# A helical minibinder on a DsrE family protein

The binder covered a patch of the target where a largely nonpolar helical face lay beside a strand, with loops and charged side chains around the border. The target was a DsrE family protein from the Terrabacteria group, possibly a single domain of it.

Target sequence: MKLLVHSATGPENPTRAALALLVARTAADEGHDVRVFFAGDAVHLVREATATAVNGLGTGNVAEHMAALRGAGVTLHLSGMSSKARGIEGGDGTELCPPAKLIELAAWADTTLTSERMRLSPPPQGLGQASLQPRRRLVSPDRCSLDPA

Starting binder, 72 residues: SAEAREARRIRGLMFDMLEKIAKLFVLAPGSPELRRAKRDFLALLDEQERNPRTAGFARVLRKIFDEKYASQ

Computed backbone of the complex, before any changes:
């Protein structure tokens, strides 16, 4: 599988930020061709001090996931626009990219995991069985969220 | 286009699987809620592994699940 992990979730949601990278590193360990693109608040994760401090509940430490991805030779792409807006210059093993790079990566991928700011509501009624129906319309799978907020 | 609609559908299935695995991680070890959520999640993975468009991703999530829970 050619997997693009497009993450816009940063330190504001440690569990989700780490989950995206846990998926990416696990896919790389299983022999998939994985590429990662950080946008929005996720660009903060390329700073080592920030990544070290981001621990997800059950999803692990971002710095450890980043190290595993770099060790597997996975290129970590950064939105140049998101990085400039946040004062992020990038670091070792990262590539500052124009918007056209994300379009190129999306065309390359067989499968794209896209993260964006989600508004999750509790299930309206019932148990876990009621949540078997996907709540997908709260998250747009066709668009990358470039909105910093 | 038909391809764009299919891509949206596949992303929705992937987000549903991600949301469900993340939910497991916040449930108390040994709780009835966690046991039910594990069963429901594994049934979803079995379904998605039969779909060629989601099978690769579902197997990645199964690997994550097994590493966290298989020795328990």
């Amino acid at each position: 599988m050619k997997l693009l992990v497009h993450s816009a979730t940063g330190p504001e949601n440690p569990t989700r930020a780490a989950l995206a990278l846990l998926v990416a590193r696990t896919a790389a360990d299983e022999g998939h061709d994985v590429r990662v693109f950080f946008a929005g608040d996720a660009v903060h994760l390329v700073r080592e001090a920030t990544a070290t401090a981001v621990n997800g509940l059950g999803t692990g430490n971002v710095a450890e996931h980043m190290a595993a991805l770099r060790g597997a030779g996975v290129t970590l792409h950064l939105s140049g626009m998101s990085s400039k807006a946040r004062g992020i210059e990038g670091g070792d093993g990262t590539e500052l990219c124009p918007p056209a790079k994300l379009i190129e990566l999306a065309a390359w991928a067989d499968t794209t995991l896209t993260s964006e700011r989600m508004r999750l509501s509790p299930p309206p009624q019932g148990l876990g069985q009621a949540s078997l129906q996907p709540r997908r319309r709260l998250v747009s799978p066709d668009r990358c969220s470039l909105d910093p907020a | 286009s038909a391809e764009a609609r299919e891509a949206r559908r596949i992303r929705g299935l992937m987000f549903d699987m991600l949301e469900k695995i993340a939910k497991l991680f916040v449930l108390a070890p040994g709780s009835p809620e966690l046991r039910r959520a594990k069963r429901d999640f594994l049934a979803l993975l079995d379904e998605q592994e039969r779909n060629p468009r989601t099978a690769g991703f579902a197997r990645v999530l199964r690997k994550i699940f097994d590493e966290k829970y298989a020795s328990q």

All structures and changes in binding were computed, and none was checked by experiment. Each mutant was made from the best binder so far, called the template, and compared with it.

## The helical face and its margins

At the outset, binder helix 1 laid Met14 and Leu18 against target Leu113, while Phe25 and Val26 reached the target loop from Leu57 to Thr59. Helix 3 set Val60 and Ile64 on the target's helical face, and its Lys63 formed a salt bridge with target Glu30.

With Lys20→Glu, the predicted affinity stayed about where it was. The binder shifted, but neither side chain at this helix 1 position kept a steady contact with the target, which probably explained the tolerance of a charge reversal.

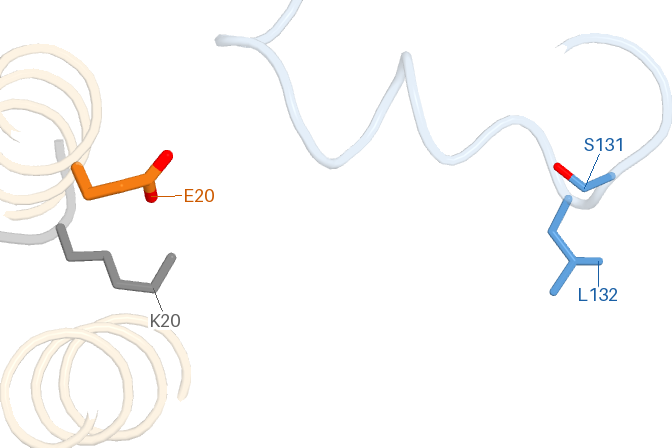
Lys20→Glu near target Ser131 and Leu132, with the old side chain in gray, the new one in orange and target residues in blue. Throughout, dashed lines are the polar contacts of just the one model drawn; the discussion ignores those that don't recur across predictions.

The mutant Arg8→Asn was classed as neutral for computed affinity. Neither residue, early in helix 1, engaged the target steadily. The pose moved and binder Phe15 gained contact with target Met118, to no evident benefit.

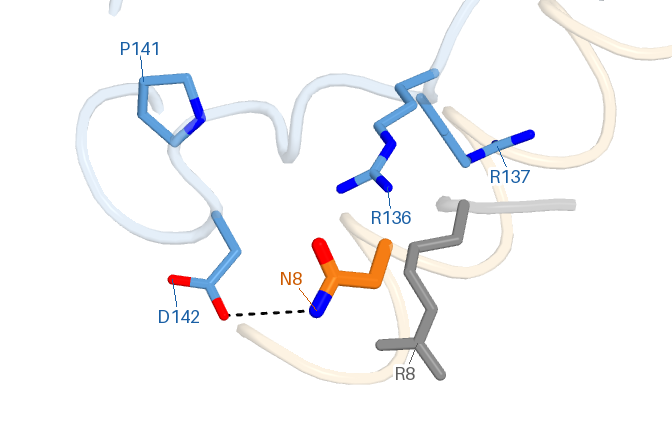
Arg8→Asn with target Arg136, Arg137, Pro141 and Asp142.

Phe25→Tyr + Ile64→Tyr seemed to hurt predicted binding badly, leaving no reliable pose. In the template, Phe25 had rested on target Gly58 and Thr59, and Ile64 on target Leu22, Val23 and Thr26. A hydroxyl at the first site or a bulky ring at the second may have fitted poorly, but their effects could not be separated.

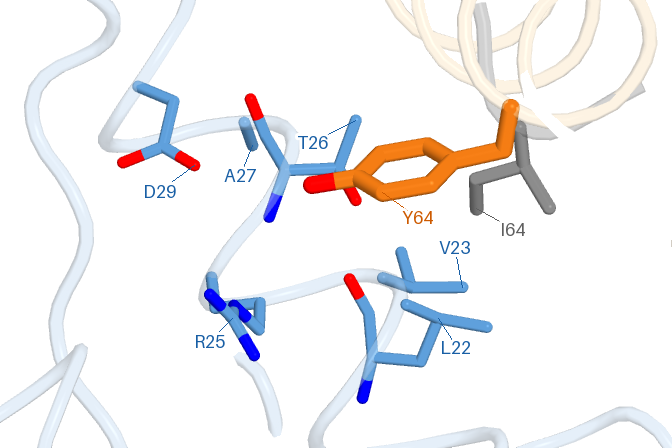
Ile64→Tyr, overlaid on the template's pose, with target Leu22, Val23, Thr26 and neighbours.

According to the model, Asp16→Glu likely had no effect on binding. The pose changed, but the longer acid on helix 1, like the shorter one, found no lasting partner on the target.

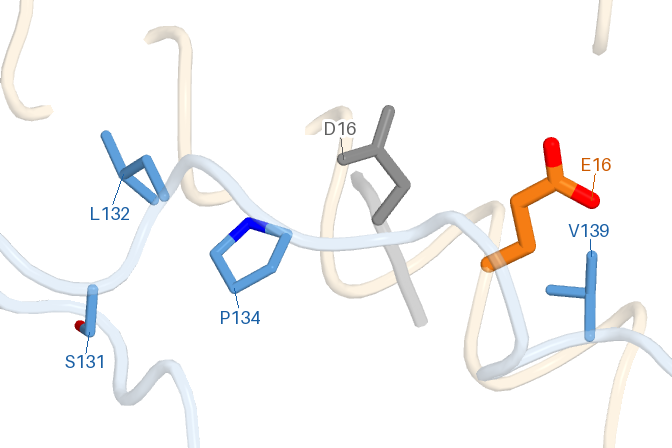
Asp16→Glu with target Ser131, Leu132, Pro134 and Val139.

With Glu19→Tyr, the predicted affinity fell sharply. The glutamate on helix 1 had made no steady contact, whereas the tyrosine met Leu146 near the target's C-terminus in a shifted pose. The contacts did not explain the loss, though they showed that an added contact need not be a gain.

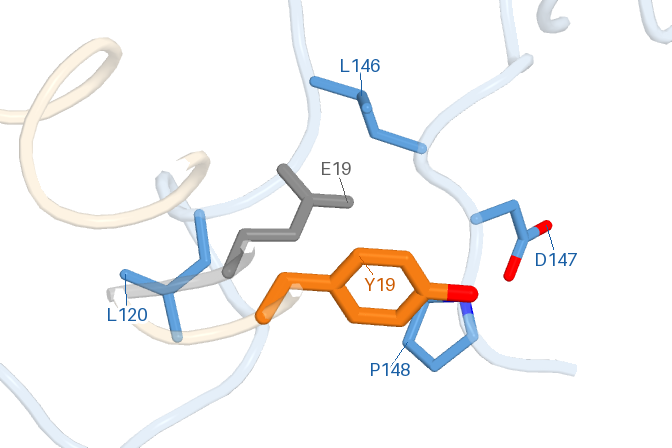
Glu19→Tyr with target Leu120, Leu146, Asp147 and Pro148.

Ile21→Lys was classed as strongly affinity-reducing in the calculations, and the binder could no longer be placed with confidence. Ile21 had only grazed target Leu19. A charge beside that nonpolar patch may have been costly to bury, or the isoleucine may have supported the binder's own fold. The starting design remained the template.

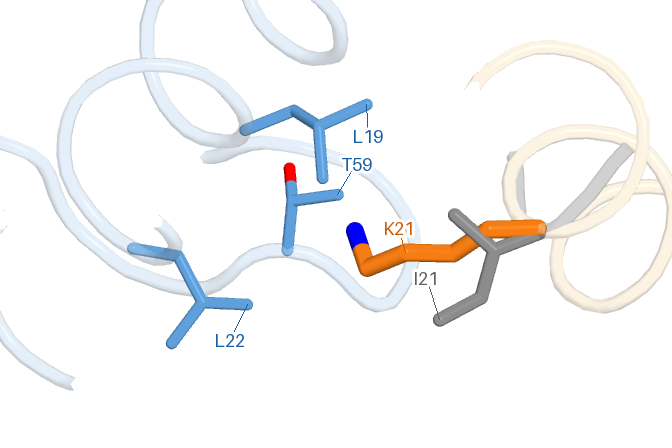
Ile21→Lys, overlaid on the template's pose, with target Leu19, Leu22 and Thr59.

## The strand and the adjoining loop

Met14→Ala seemed to help binding in the predictions, and this mutant became the template. The methionine had lain on target Thr111 and Leu113, while the alanine only brushed the strand from Thr111 to Leu113. As the binder resettled, its Arg11 reached target Thr112, and its Phe57 reached target Leu3 and Thr111. Removing a long side chain plausibly let the neighbouring residues seat better.

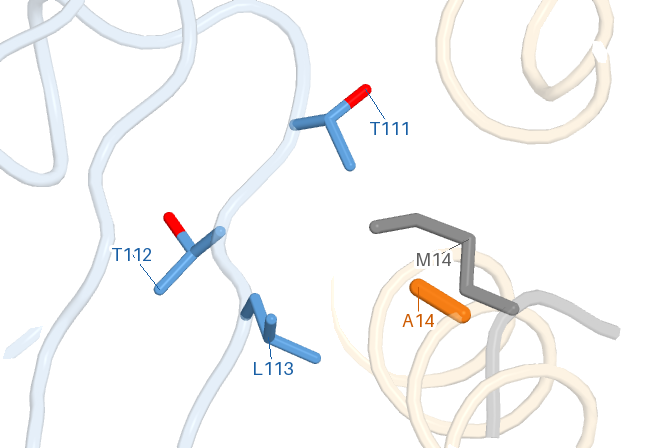
Met14→Ala with target Thr111, Thr112 and Leu113.

The model suggested that Arg11→Glu + Phe15→Tyr likely left binding unchanged. Arg11 had touched target Thr112 and Thr114. In a shifted pose, the glutamate kept the first contact and hydrogen-bonded to the second threonine. Tyr15 lay on target Glu116 and Arg117 as the phenylalanine had, so the pair largely preserved the existing contacts.

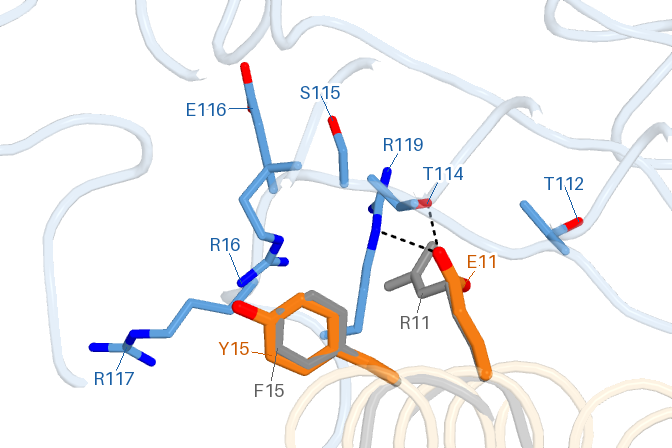
Arg11→Glu + Phe15→Tyr with target Arg16, Thr112, Thr114, Glu116, Arg117 and neighbours.

With Arg8→Asn, now made on the Ala14 template, the expected affinity held level. Here the arginine had touched target Asp142, and the asparagine had no steady partner. That peripheral contact apparently contributed little.

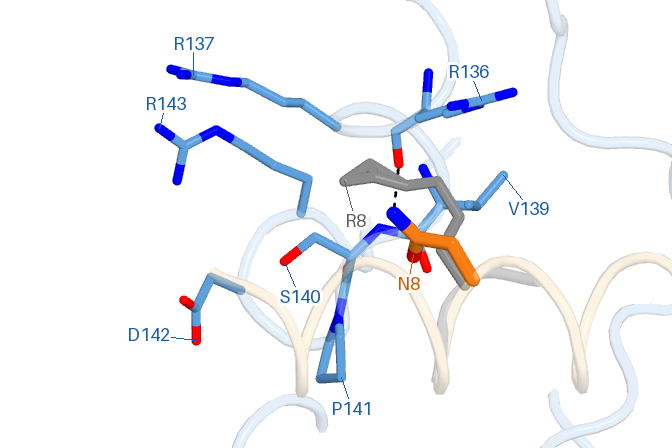
Arg8→Asn with target Arg136, Arg137 and the stretch from Val139 to Arg143.

## The two ends of the helical face

The mutant Ala4→Leu + Val60→Leu was predicted to be strongly affinity-reducing. Position 4 made no steady contact with either side chain. On helix 3, Leu60 retained the valine's contacts with target Thr26 and Ala27 and added target Met1, but the binder moved and its Phe57 lost target Leu3 and Val23. The longer side chain may have levered Phe57 away, although neither substitution was tested alone.

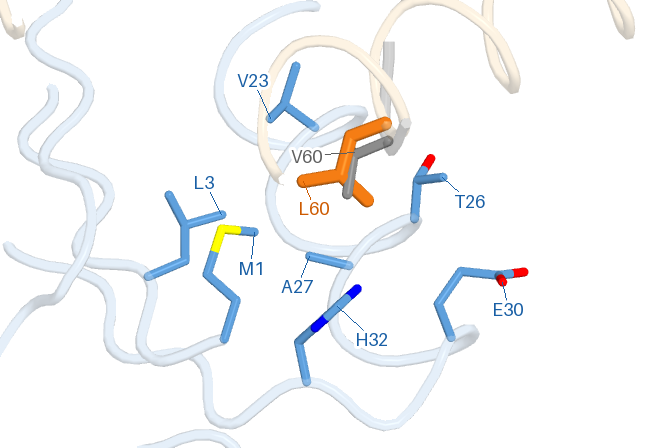
Val60→Leu with target Met1, Leu3, Val23, Thr26, Ala27, Glu30 and His32.

Ala22→Glu appeared to help computed binding and was carried into the template. The alanine on helix 1 had scarcely reached target Leu19, whereas the glutamate lay against target Thr59. In the new pose, binder Arg11 traded packing on target Thr112 for a hydrogen bond to its backbone and packing on Thr111. Binder Phe15 gained target Arg16, while Leu18 lost target Leu113 and Phe25 lost target Gly58. A longer, polar side chain seemed to suit this border, though the rearrangement obscured the source of the gain.

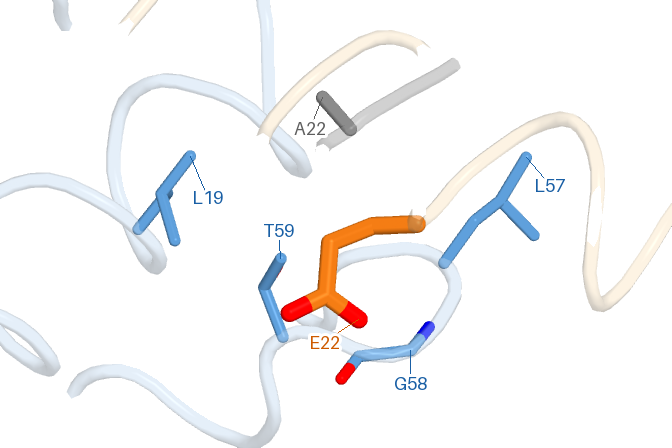
Ala22→Glu, with the old binder overlaid on the new pose, beside target Leu19, Leu57, Gly58 and Thr59.

By the model's account, Gly56→Ala likely made no difference to binding. The glycine on helix 3 had lightly touched target Met1 and His32, and the added methyl group settled on Met1. Alanine generally favors a helix more than glycine does, but the substitution alone was not enough to be retained.

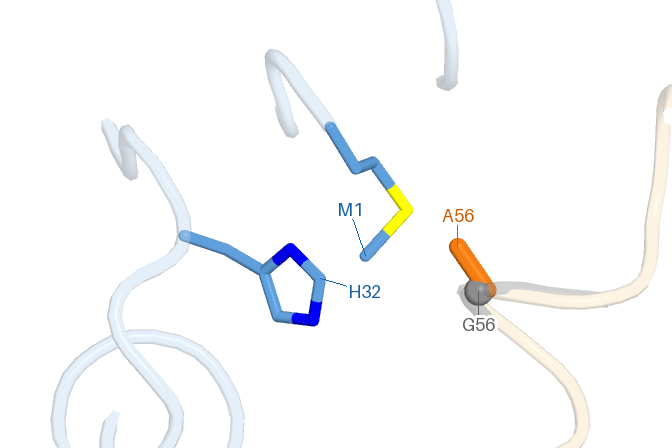
Gly56→Ala, with the old binder overlaid on the new pose, beside target Met1 and His32.

## The strand edge and the outer rim

With Arg5→Met, the predicted affinity was essentially unaltered. Neither residue, near the start of helix 1, held on to the target, so the nonpolar replacement had no steady partner to exploit.

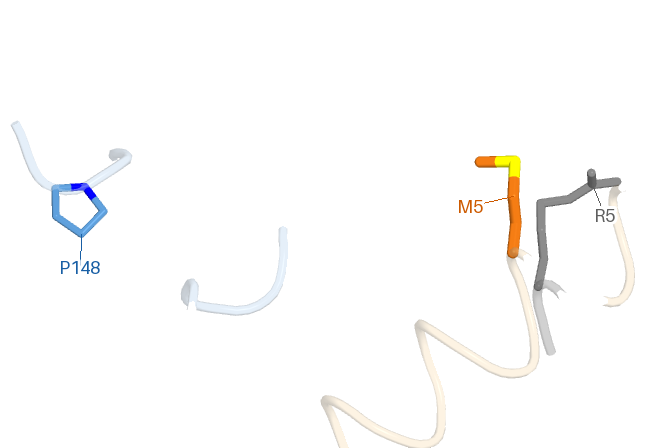
Arg5→Met with target Pro148.

Arg11→Asn + Gly56→Ala was classed as affinity-enhancing in the calculations and became the template. Asn11 kept the arginine's hydrogen bond to the backbone of target Thr112 and packed on that residue instead of Thr111, while Ala56 again met target Met1. The pose shifted, and binder Leu18 regained target Leu113. Binder Phe15 left target Arg16, Leu19 and Ala20 for Glu116 and Arg117. Since Gly56→Ala alone had been neutral, the asparagine probably contributed, by itself or together with the alanine. A short amide is well suited to hydrogen bonding with a strand's backbone at close range.

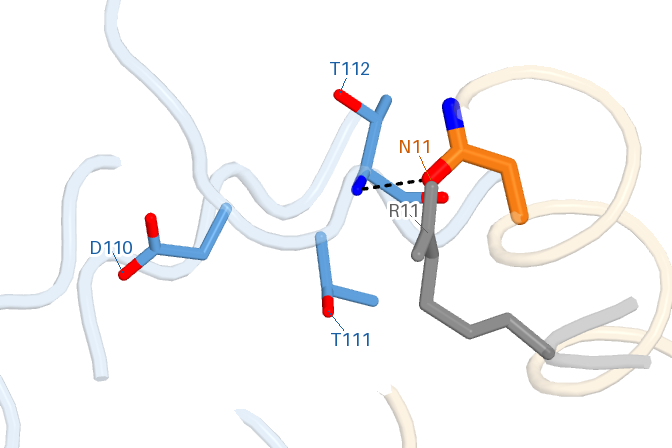
Arg11→Asn, with the old binder overlaid on the new pose, beside target Asp110, Thr111 and Thr112.

Asp16→Met + Glu19→Met seemed not to matter for predicted binding. Glu19 had just brushed target Arg16, and neither Asp16 nor the two methionines made steady contacts. Both acids thus looked dispensable, and the earlier penalty for Tyr19 may have reflected the ring more than the lost charge.

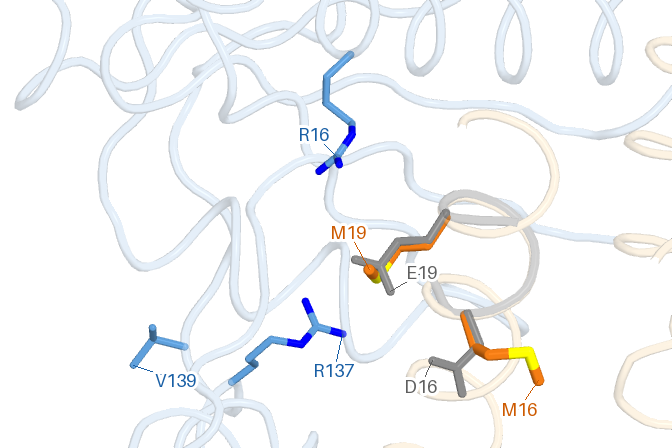
Asp16→Met + Glu19→Met with target Arg16, Arg137 and Val139.

The model indicated that Asp16→Glu likely had no effect on this template either. Unlike the aspartate, the glutamate reached target Leu138, and binder Phe57 picked up target Thr111 as the pose moved. These additions brought no clear advantage.

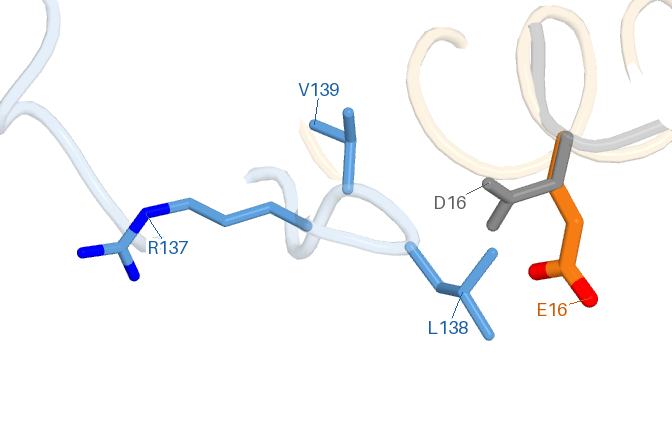
Asp16→Glu with target Arg137, Leu138 and Val139.

With Ile10→Thr + Asn11→Arg, the computed affinity stayed about the same. Ile10 had skimmed target Asp110 and Thr111, and the threonine skimmed only Thr111. Arg11 still packed on target Thr112, but its hydrogen bond went to the backbone of target Leu146, which it also touched. Binder Arg8 gained a salt bridge with target Asp147, and Phe15 gained target Arg16 and Ser115. These contacts may have offset the lost bond to the strand, so asparagine was not the only workable residue at position 11.

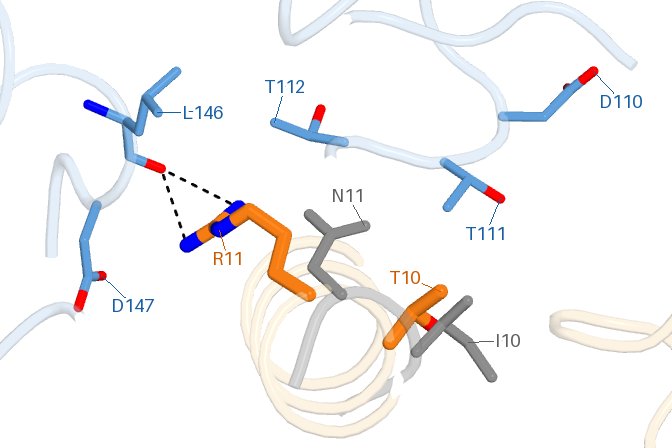
Ile10→Thr + Asn11→Arg with target Asp110, Thr111, Thr112, Leu146 and Asp147.

## The interface as a whole

The best design carried Arg11→Asn + Met14→Ala + Ala22→Glu + Gly56→Ala. Its modelled interface was confident, and it was predicted to bind far better than the starting binder.

Final binder: SAEAREARRINGLAFDMLEKIEKLFVLAPGSPELRRAKRDFLALLDEQERNPRTAAFARVLRKIFDEKYASQ

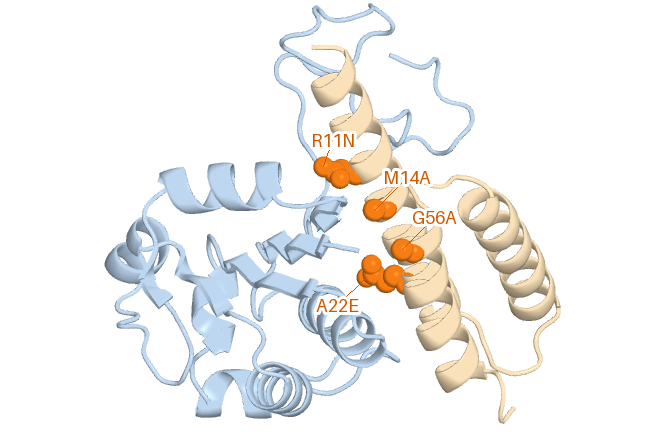
The final complex, with the target in pale blue, the binder in pale orange and the side chains that differ from the start as orange spheres.

The predictions favored a nonpolar centre. On helix 1, Leu18 and Ile21 covered target Leu19, with Leu18 also on Leu113, while Phe25 and Val26 covered the target loop from Leu57 to Thr59. On helix 3, Phe57 bridged target Leu3, Val23 and Leu113. Val60, Leu61 and Ile64 together covered target Leu22, Val23, Thr26 and Ala27, and Ala56 met target Met1.

Beside the strand, the predictions favored a small residue at binder position 14, a hydrogen-bonding residue at 11 and an aromatic ring at 15 against target Glu116 and Arg117. Complementary charges flanked the centre: Lys63 paired with target Glu30, and Glu22, which in the final pose lay on target Thr15 and Leu19, paired with target Arg16.

The predictions disfavored lysine at binder position 21 and tyrosine at 19, as well as the paired tyrosines at 25 and 64 and the paired leucines at 4 and 60. Positions 5, 8, 16 and 20 tolerated the substitutions tried, and extra contacts with the target's C-terminal stretch brought no predicted gain.